Student: The target is a DUF2019 domain-containing protein, and the binder is a 65-residue minibinder.

Target sequence: MNPRIKEIWMESLKKIETAYRKFEEAAIKHAEATETGNYTQANKSYQVIAKSARYLKETNSIKQLSKLLDSESVGVRIWAATYLLPIFERNAMQILQSIASGNNIHSLTAKMTIDEWEKGTLIL

Starting binder: MKGKSSQQLLTMAISGIIEIINKLKKEGKKEEAILKIRSFVFDVAEKYGNIELAYFLYRMLRKLL

This is the structural model for those sequences.
Amino acid sequence: MNPRIKEIWMESLKKIETAYRKFEEAAIKHAEATETGNYTQANKSYQVIAKSARYLKETNSIKQLSKLLDSESVGVRIWAATYLLPIFERNAMQILQSIASGNNIHSLTAKMTIDEWEKGTLIL
Amino acid sequence: MKGKSSQQLLTMAISGIIEIINKLKKEGKKEEAILKIRSFVFDVAEKYGNIELAYFLYRMLRKLL
């Protein structure tokens, strides 16, 4: 492999990993901000989630989020499952339904996401 | 809000009402906080046409008081 081509390929992989890590970190912060009424941080975290997800889609790497479906963070599970619905519907729906069966504020988010997906009105 | 998902719009609304409830609680205005909760829950029920979601939301928000 040409050394310059290898370096470009490795740099692309690093950018994908950076987007994946930013998605995960922002999803954690988003859940915490929602729980505590931190409107500014919730909005800021969402923008990082959306930007990271867009990059992963554009680089055909959105399936990397499937590793986050087992996260200990409810925020990570919700956001990863939400963005995976178009390509891994059964697995993503199972996660959202598990969260929706709970009795916490994130159960509301999961219930709404499921409802909009089933109606075909969920915008990603 | 341009380009925001319904999920984010809900979480922004939820974080906003939690902030208001916490502020009113700190000011000793618990009755006003209850009225804000009822008004918010009514708006959610009307917008989404889902009474079960509204009752669930009411219970969750009341726990802050």

How does the starting design sit?

Tutor: Mainly along its first helix. There Ser6 hydrogen-bonds to target Glu116, Gln7 lies against target Trp79 and Thr109, and Gln8 and Thr11 hydrogen-bond to target His30. Tyr48 in the second helix meets target Met112, while the third helix covers target Asn103, Asn104 and Leu108. All structures and effects here are computed, not measured, resting on a structure prediction model's assessment of the interface.

Student: Call the best design at each point the parent sequence. What happens with Gln7 to Ile and Leu10 to Asn?

Tutor: This variant is strongly favored by the calculation and becomes the parent sequence. Ile7 gives up glutamine's hydrogen bond to target Thr82 but nestles among target Ile78, Trp79, Thr82 and Thr109. Asn10 keeps leucine's contact with target Met112 and adds a hydrogen bond to target Glu116. Each side chain seems better matched to its surroundings, one nonpolar and one polar, though their contributions cannot be separated.

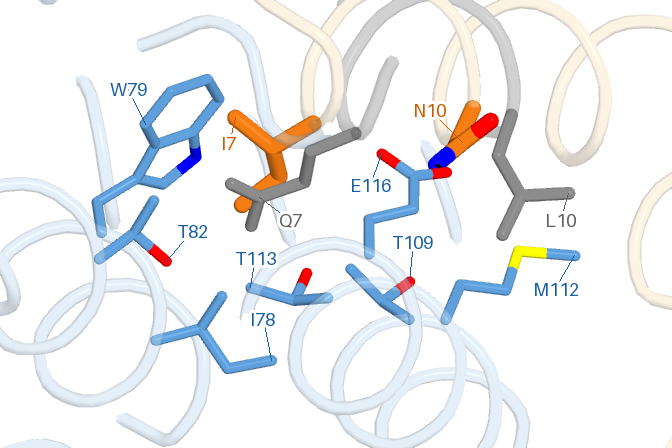
Gln7 to Ile and Leu10 to Asn, with old side chains gray, new ones orange, and target residues including Trp79, Met112 and Glu116 blue. The close-ups each come from a single predicted structure, whose polar contacts are dashed; the discussion ignores those that don't recur across predictions.

Student: And Ser39 to Glu?

Tutor: It is computed to be about neutral, so the parent sequence stays. Neither side chain makes lasting contact with the target from this second-helix position.

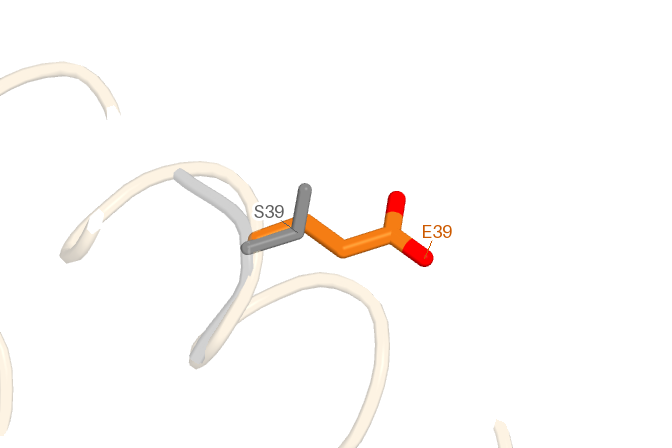
Ser39 to Glu, with no target residue near enough to draw.

Student: What about Ser6 to Phe, Ile7 to Glu and Thr11 to Trp?

Tutor: The calculation strongly disfavors them. The binder can no longer be placed reliably, so its new contacts are unknown. Plausibly, large rings fit poorly where small hydroxyl groups bonded to target Glu116 and His30, and a charge is unwelcome beside target Ile78 and Trp79.

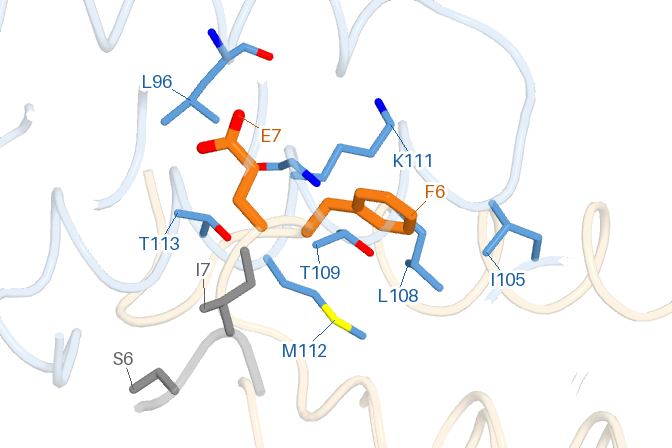
Ser6 to Phe and Ile7 to Glu, with the variant laid onto the earlier pose and target residues including Leu108, Thr109 and Met112.

Student: Ile14 to Val alone?

Tutor: That is computed to be unfavorable. Isoleucine touches target Thr34 and Leu108, whereas valine touches target Ile105 and Leu108. Binder Ile7 and Thr11 also lose contact with target Thr109, suggesting that the extra carbon helps seat the whole helix.

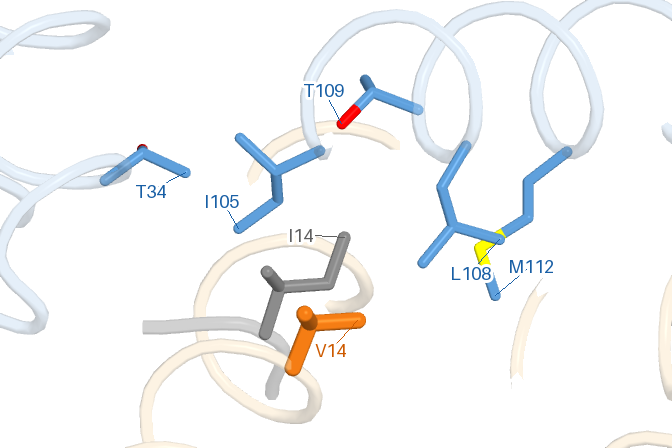
Ile14 to Val beside target Thr34, Ile105 and Leu108.

Student: And Ile14 to Asn?

Tutor: It is also disfavored. Asparagine holds no steady contact, and the binder adopts a different pose. Together with valine, this suggests the position needs both nonpolar character and enough bulk.

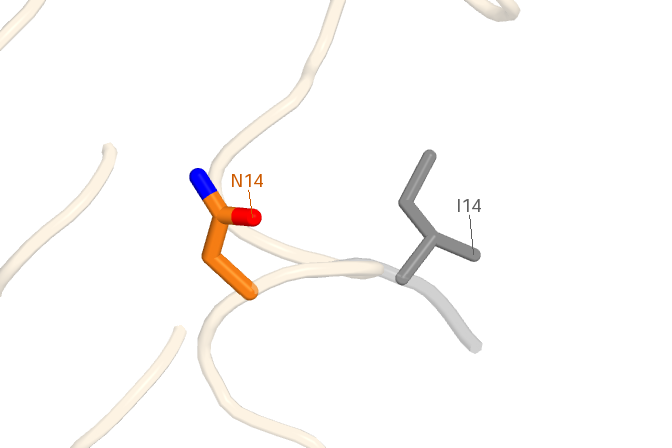
Ile14 to Asn, with the old binder laid onto the new pose and no target residue within drawing range.

Student: How about Ser15 to Ala, Tyr48 to Phe and Phe56 to Asp?

Tutor: The calculation favors this set, and it is carried forward. Ala15 stays against target Gly37. Phe48 loses tyrosine's hydrogen bond to target Glu116 but still lies across target Met112, Asp115 and Glu116. Asp56 trades a broad aromatic contact for a salt bridge with target Lys111. That charge pair is an appealing explanation, but alanine's preference for helices could also contribute.

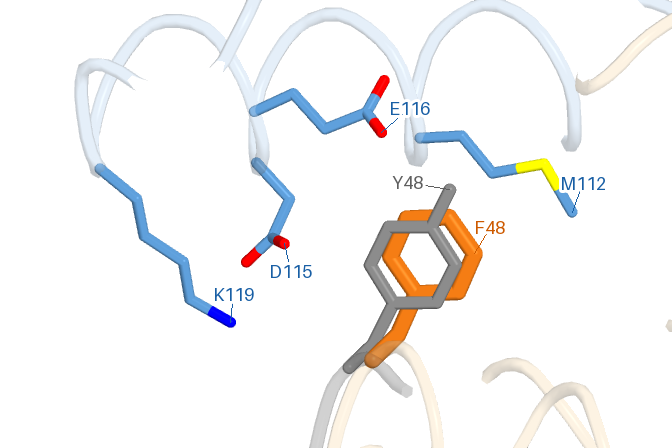
Tyr48 to Phe with target Met112, Asp115, Glu116 and Lys119.

Student: What do Gly3 to Leu, Lys4 to Ala and Leu57 to Ala do?

Tutor: They are computed to be favorable and join the parent sequence. Leu3 rests on target Ile123, whereas glycine only grazed target Tyr46. Position 4 stays peripheral, and Ala57 still reaches target Leu108. Binder Ser5 gains a hydrogen bond to the backbone of target Ile123, although binder Gln8 loses its bond to target His30 in this prediction. A better-anchored opening loop may explain the gain.

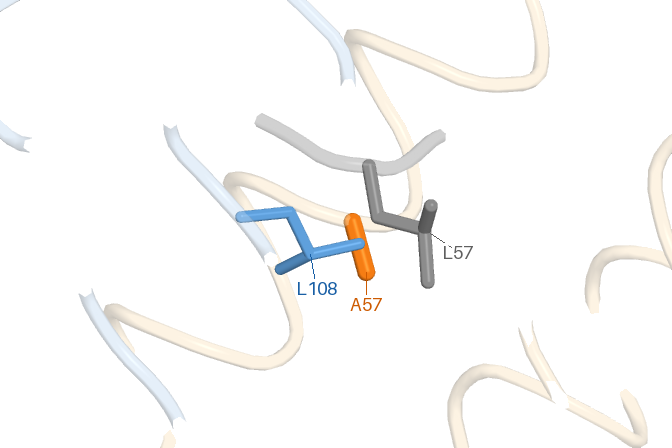
Leu57 to Ala beside target Leu108.

Student: Ser6 to Lys, Ile7 to Met and Thr11 to Ala?

Tutor: This variant is disfavored. Ser6 had bonded to target Glu116 and the backbone of target Ile123, and Ile7 had touched target Trp79, Thr82 and Leu122. Neither replacement finds a stable partner, and Ala11 only brushes target His30 and Trp79. With all these positions loosening together, no single edit can take the blame.

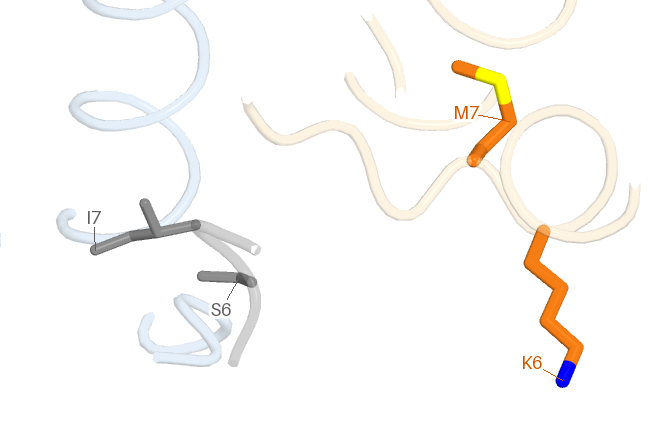
Ile7 to Met and Ser6 to Lys, with the old binder laid onto the new pose and no target residue close enough to show.

Student: What about Ser6 to Arg, Met12 to Val and Ile18 to Val?

Tutor: The computed effect is unfavorable. Arg6 forms a salt bridge with target Glu116 but gives up serine's bonds to the backbone of target Ile123. Val12 still touches target Tyr39, while the shorter Val18 loses target Thr34. A new salt bridge does not guarantee a better design.

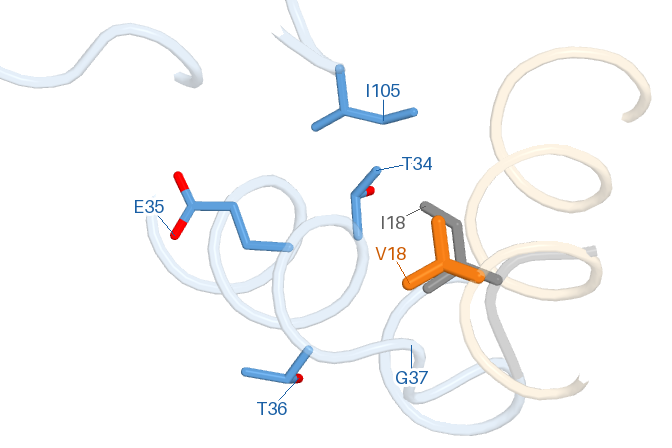
Ile18 to Val near target Thr34, Gly37 and Ile105.

Student: And Ser5 to Thr, Thr11 to Lys and Asp56 to Lys?

Tutor: These are strongly disfavored by the calculation. Thr5 loses serine's hydrogen bonds to target Tyr46 and Ile123. Lys11 brings a charge against target His30 and Trp79, where shedding water is probably costly. Lys56 finds new hydrogen bonds, including to target Ser107, but replaces the salt bridge to target Lys111 with neighboring like charges. Any of these could matter.

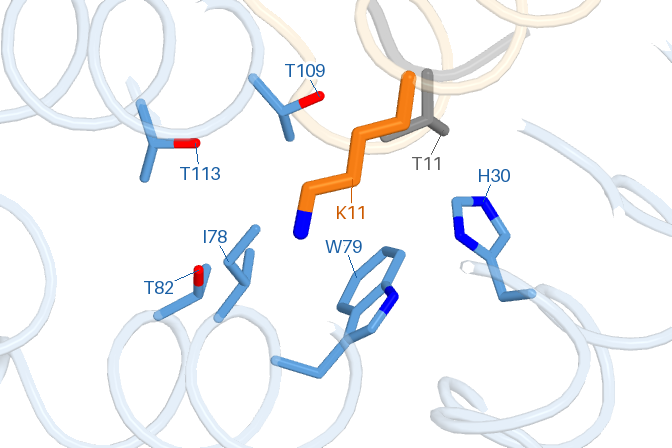
Thr11 to Lys among target His30, Trp79 and Thr109.

Student: How do Ser6 to Lys, Asn10 to Gln and Ala57 to Met fare?

Tutor: They are computed to be highly unfavorable. Lys6 again loses serine's contacts, and the longer Gln10 fails to keep asparagine's hydrogen bond to target Glu116. Met57 reaches target Met112 as well as Leu108, which apparently cannot make up for the disrupted polar network.

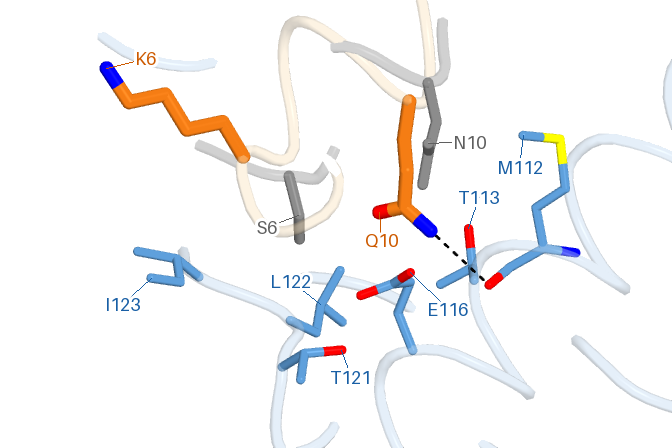
Asn10 to Gln and Ser6 to Lys with target Met112, Glu116 and Ile123.

Student: Ser6 to Thr, Thr11 to Trp and Lys63 to Asn?

Tutor: The calculation disfavors the combination. Thr6 preserves serine's hydrogen bonds, and Trp11 touches more of the target than threonine did, adding a bond to target Thr113. Asn63 loses lysine's bond to the backbone of target Asn103. That loss or crowding by tryptophan might be responsible, but the contacts give no clear explanation.

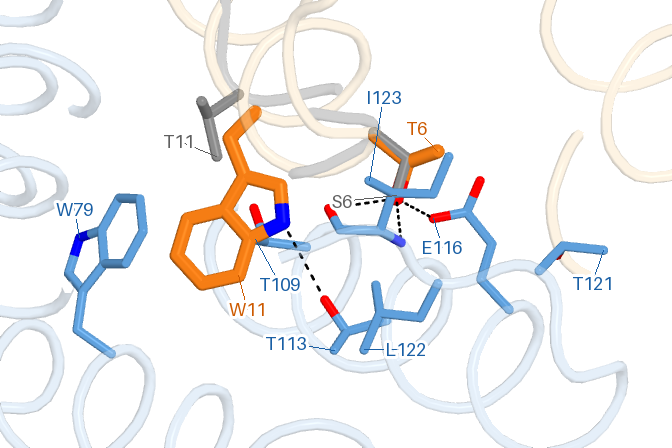
Thr11 to Trp and Ser6 to Thr with target Trp79, Thr113, Glu116 and Ile123.

Student: What about Ser6 to Arg with Glu19 to Gln?

Tutor: That pair is disfavored. Arg6 again pairs with target Glu116 while leaving the backbone of target Ile123. Gln19 moves its hydrogen bond from the backbone of target Tyr39 to that of target Gly37. The lost Ile123 link is common to both arginine variants, making it a reasonable suspect.

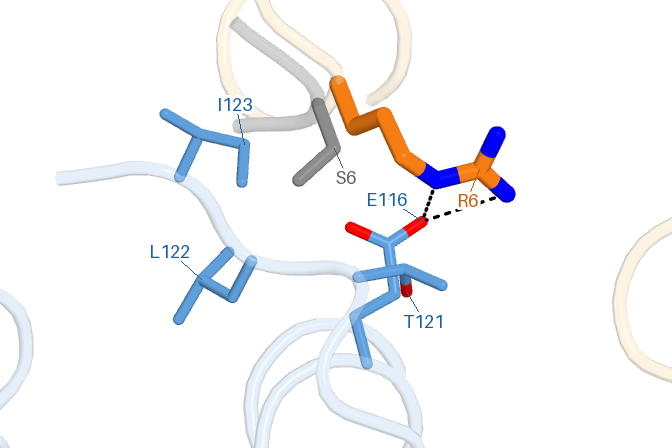
Ser6 to Arg beside target Glu116, Thr121, Leu122 and Ile123.

Student: And Asn22 to Glu, Phe48 to Met and Asp56 to Leu?

Tutor: This variant is computed to be unfavorable. Glu22 drops asparagine's hydrogen bond to the backbone of target Thr36, while Met48 keeps phenylalanine's partners. Leu56 lies against target Ser107, Leu108 and Lys111 but cannot form the salt bridge. The missing polar interactions seem the likelier cause.

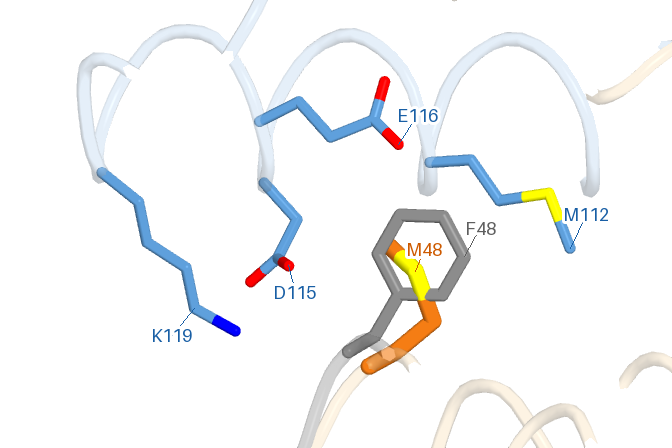
Phe48 to Met with target Met112, Asp115, Glu116 and Lys119.

Student: What does Met60 to Glu do?

Tutor: It is favored by the calculation and enters the parent sequence. Glutamate keeps methionine's contacts with target Asn103 and Asn104, reaches target Leu108, and hydrogen-bonds to the backbone of target Asn104. This edit stands alone, so it earns the credit. A carboxylate probably suits this spot because the target loop leads into a helix, where backbone NH groups are often available.

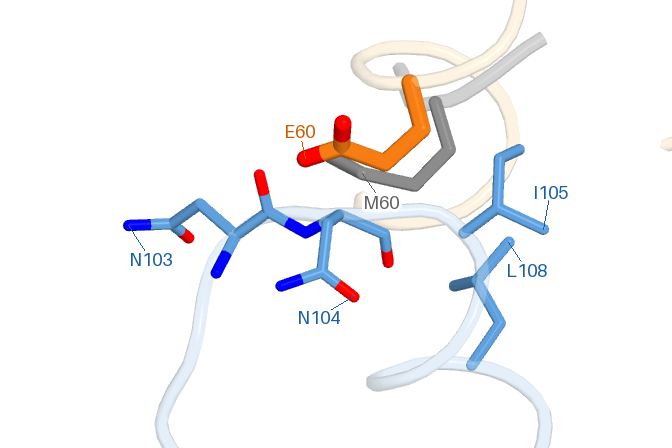
Met60 to Glu near target Asn103, Asn104, Ile105 and Leu108.

Student: And Gln8 to Asn?

Tutor: The calculation strongly disfavors it. In the current parent sequence, Gln8 hydrogen-bonds to target His30 and leans on target Tyr46. Asn8 keeps neither contact, and the pose changes. The same amide on a shorter side chain presumably cannot reach.

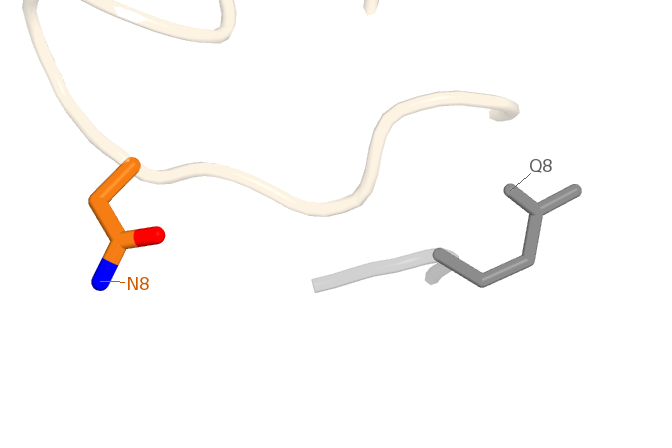
Gln8 to Asn, with the old binder laid onto the new pose and no target residue near enough to appear.

Student: Which design is best overall?

Tutor: The one carrying Gly3 to Leu, Lys4 to Ala, Gln7 to Ile, Leu10 to Asn, Ser15 to Ala, Tyr48 to Phe, Phe56 to Asp, Leu57 to Ala and Met60 to Glu. It is strongly favored over the start, and its interface is predicted with confidence.

Final binder: MKLASSIQLNTMAIAGIIEIINKLKKEGKKEEAILKIRSFVFDVAEKFGNIELAYDAYRELRKLL

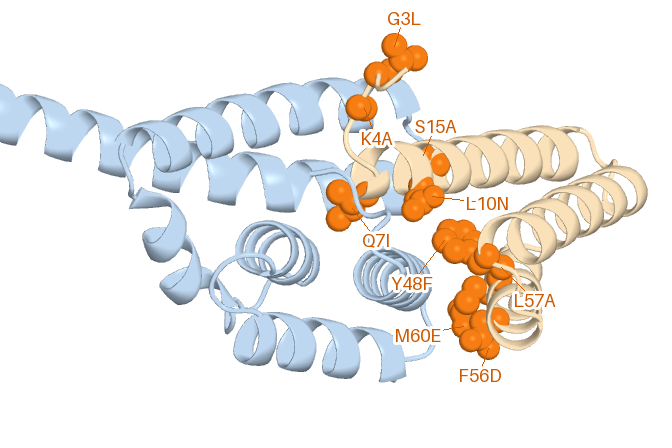
The whole final complex, with the target pale blue, the binder pale orange, and side chains that differ from the start as orange spheres.

Student: So what does this target want from a binder?

Tutor: The predictions favor a closely fitted first helix. Single edits support glutamine at position 8, reaching target His30 and Tyr46, and a sizable nonpolar residue such as isoleucine at 14. Combined edits point, less certainly, to serine at 6 beside the backbone of target Ile123, isoleucine at 7 against target Trp79, asparagine at 10 for target Glu116, and threonine at 11 beside target His30.

Elsewhere, the favored designs keep an aromatic ring at 48 over target Met112 and place acids on the third helix: aspartate at 56 for target Lys111 and, on firmer evidence, glutamate at 60 for the backbone of target Asn104. The predictions argue against shortening 8 or 14, and against combinations that put long or bulky side chains at 6 or 11, introduce charge at 7 or 11, or remove the acid at 56.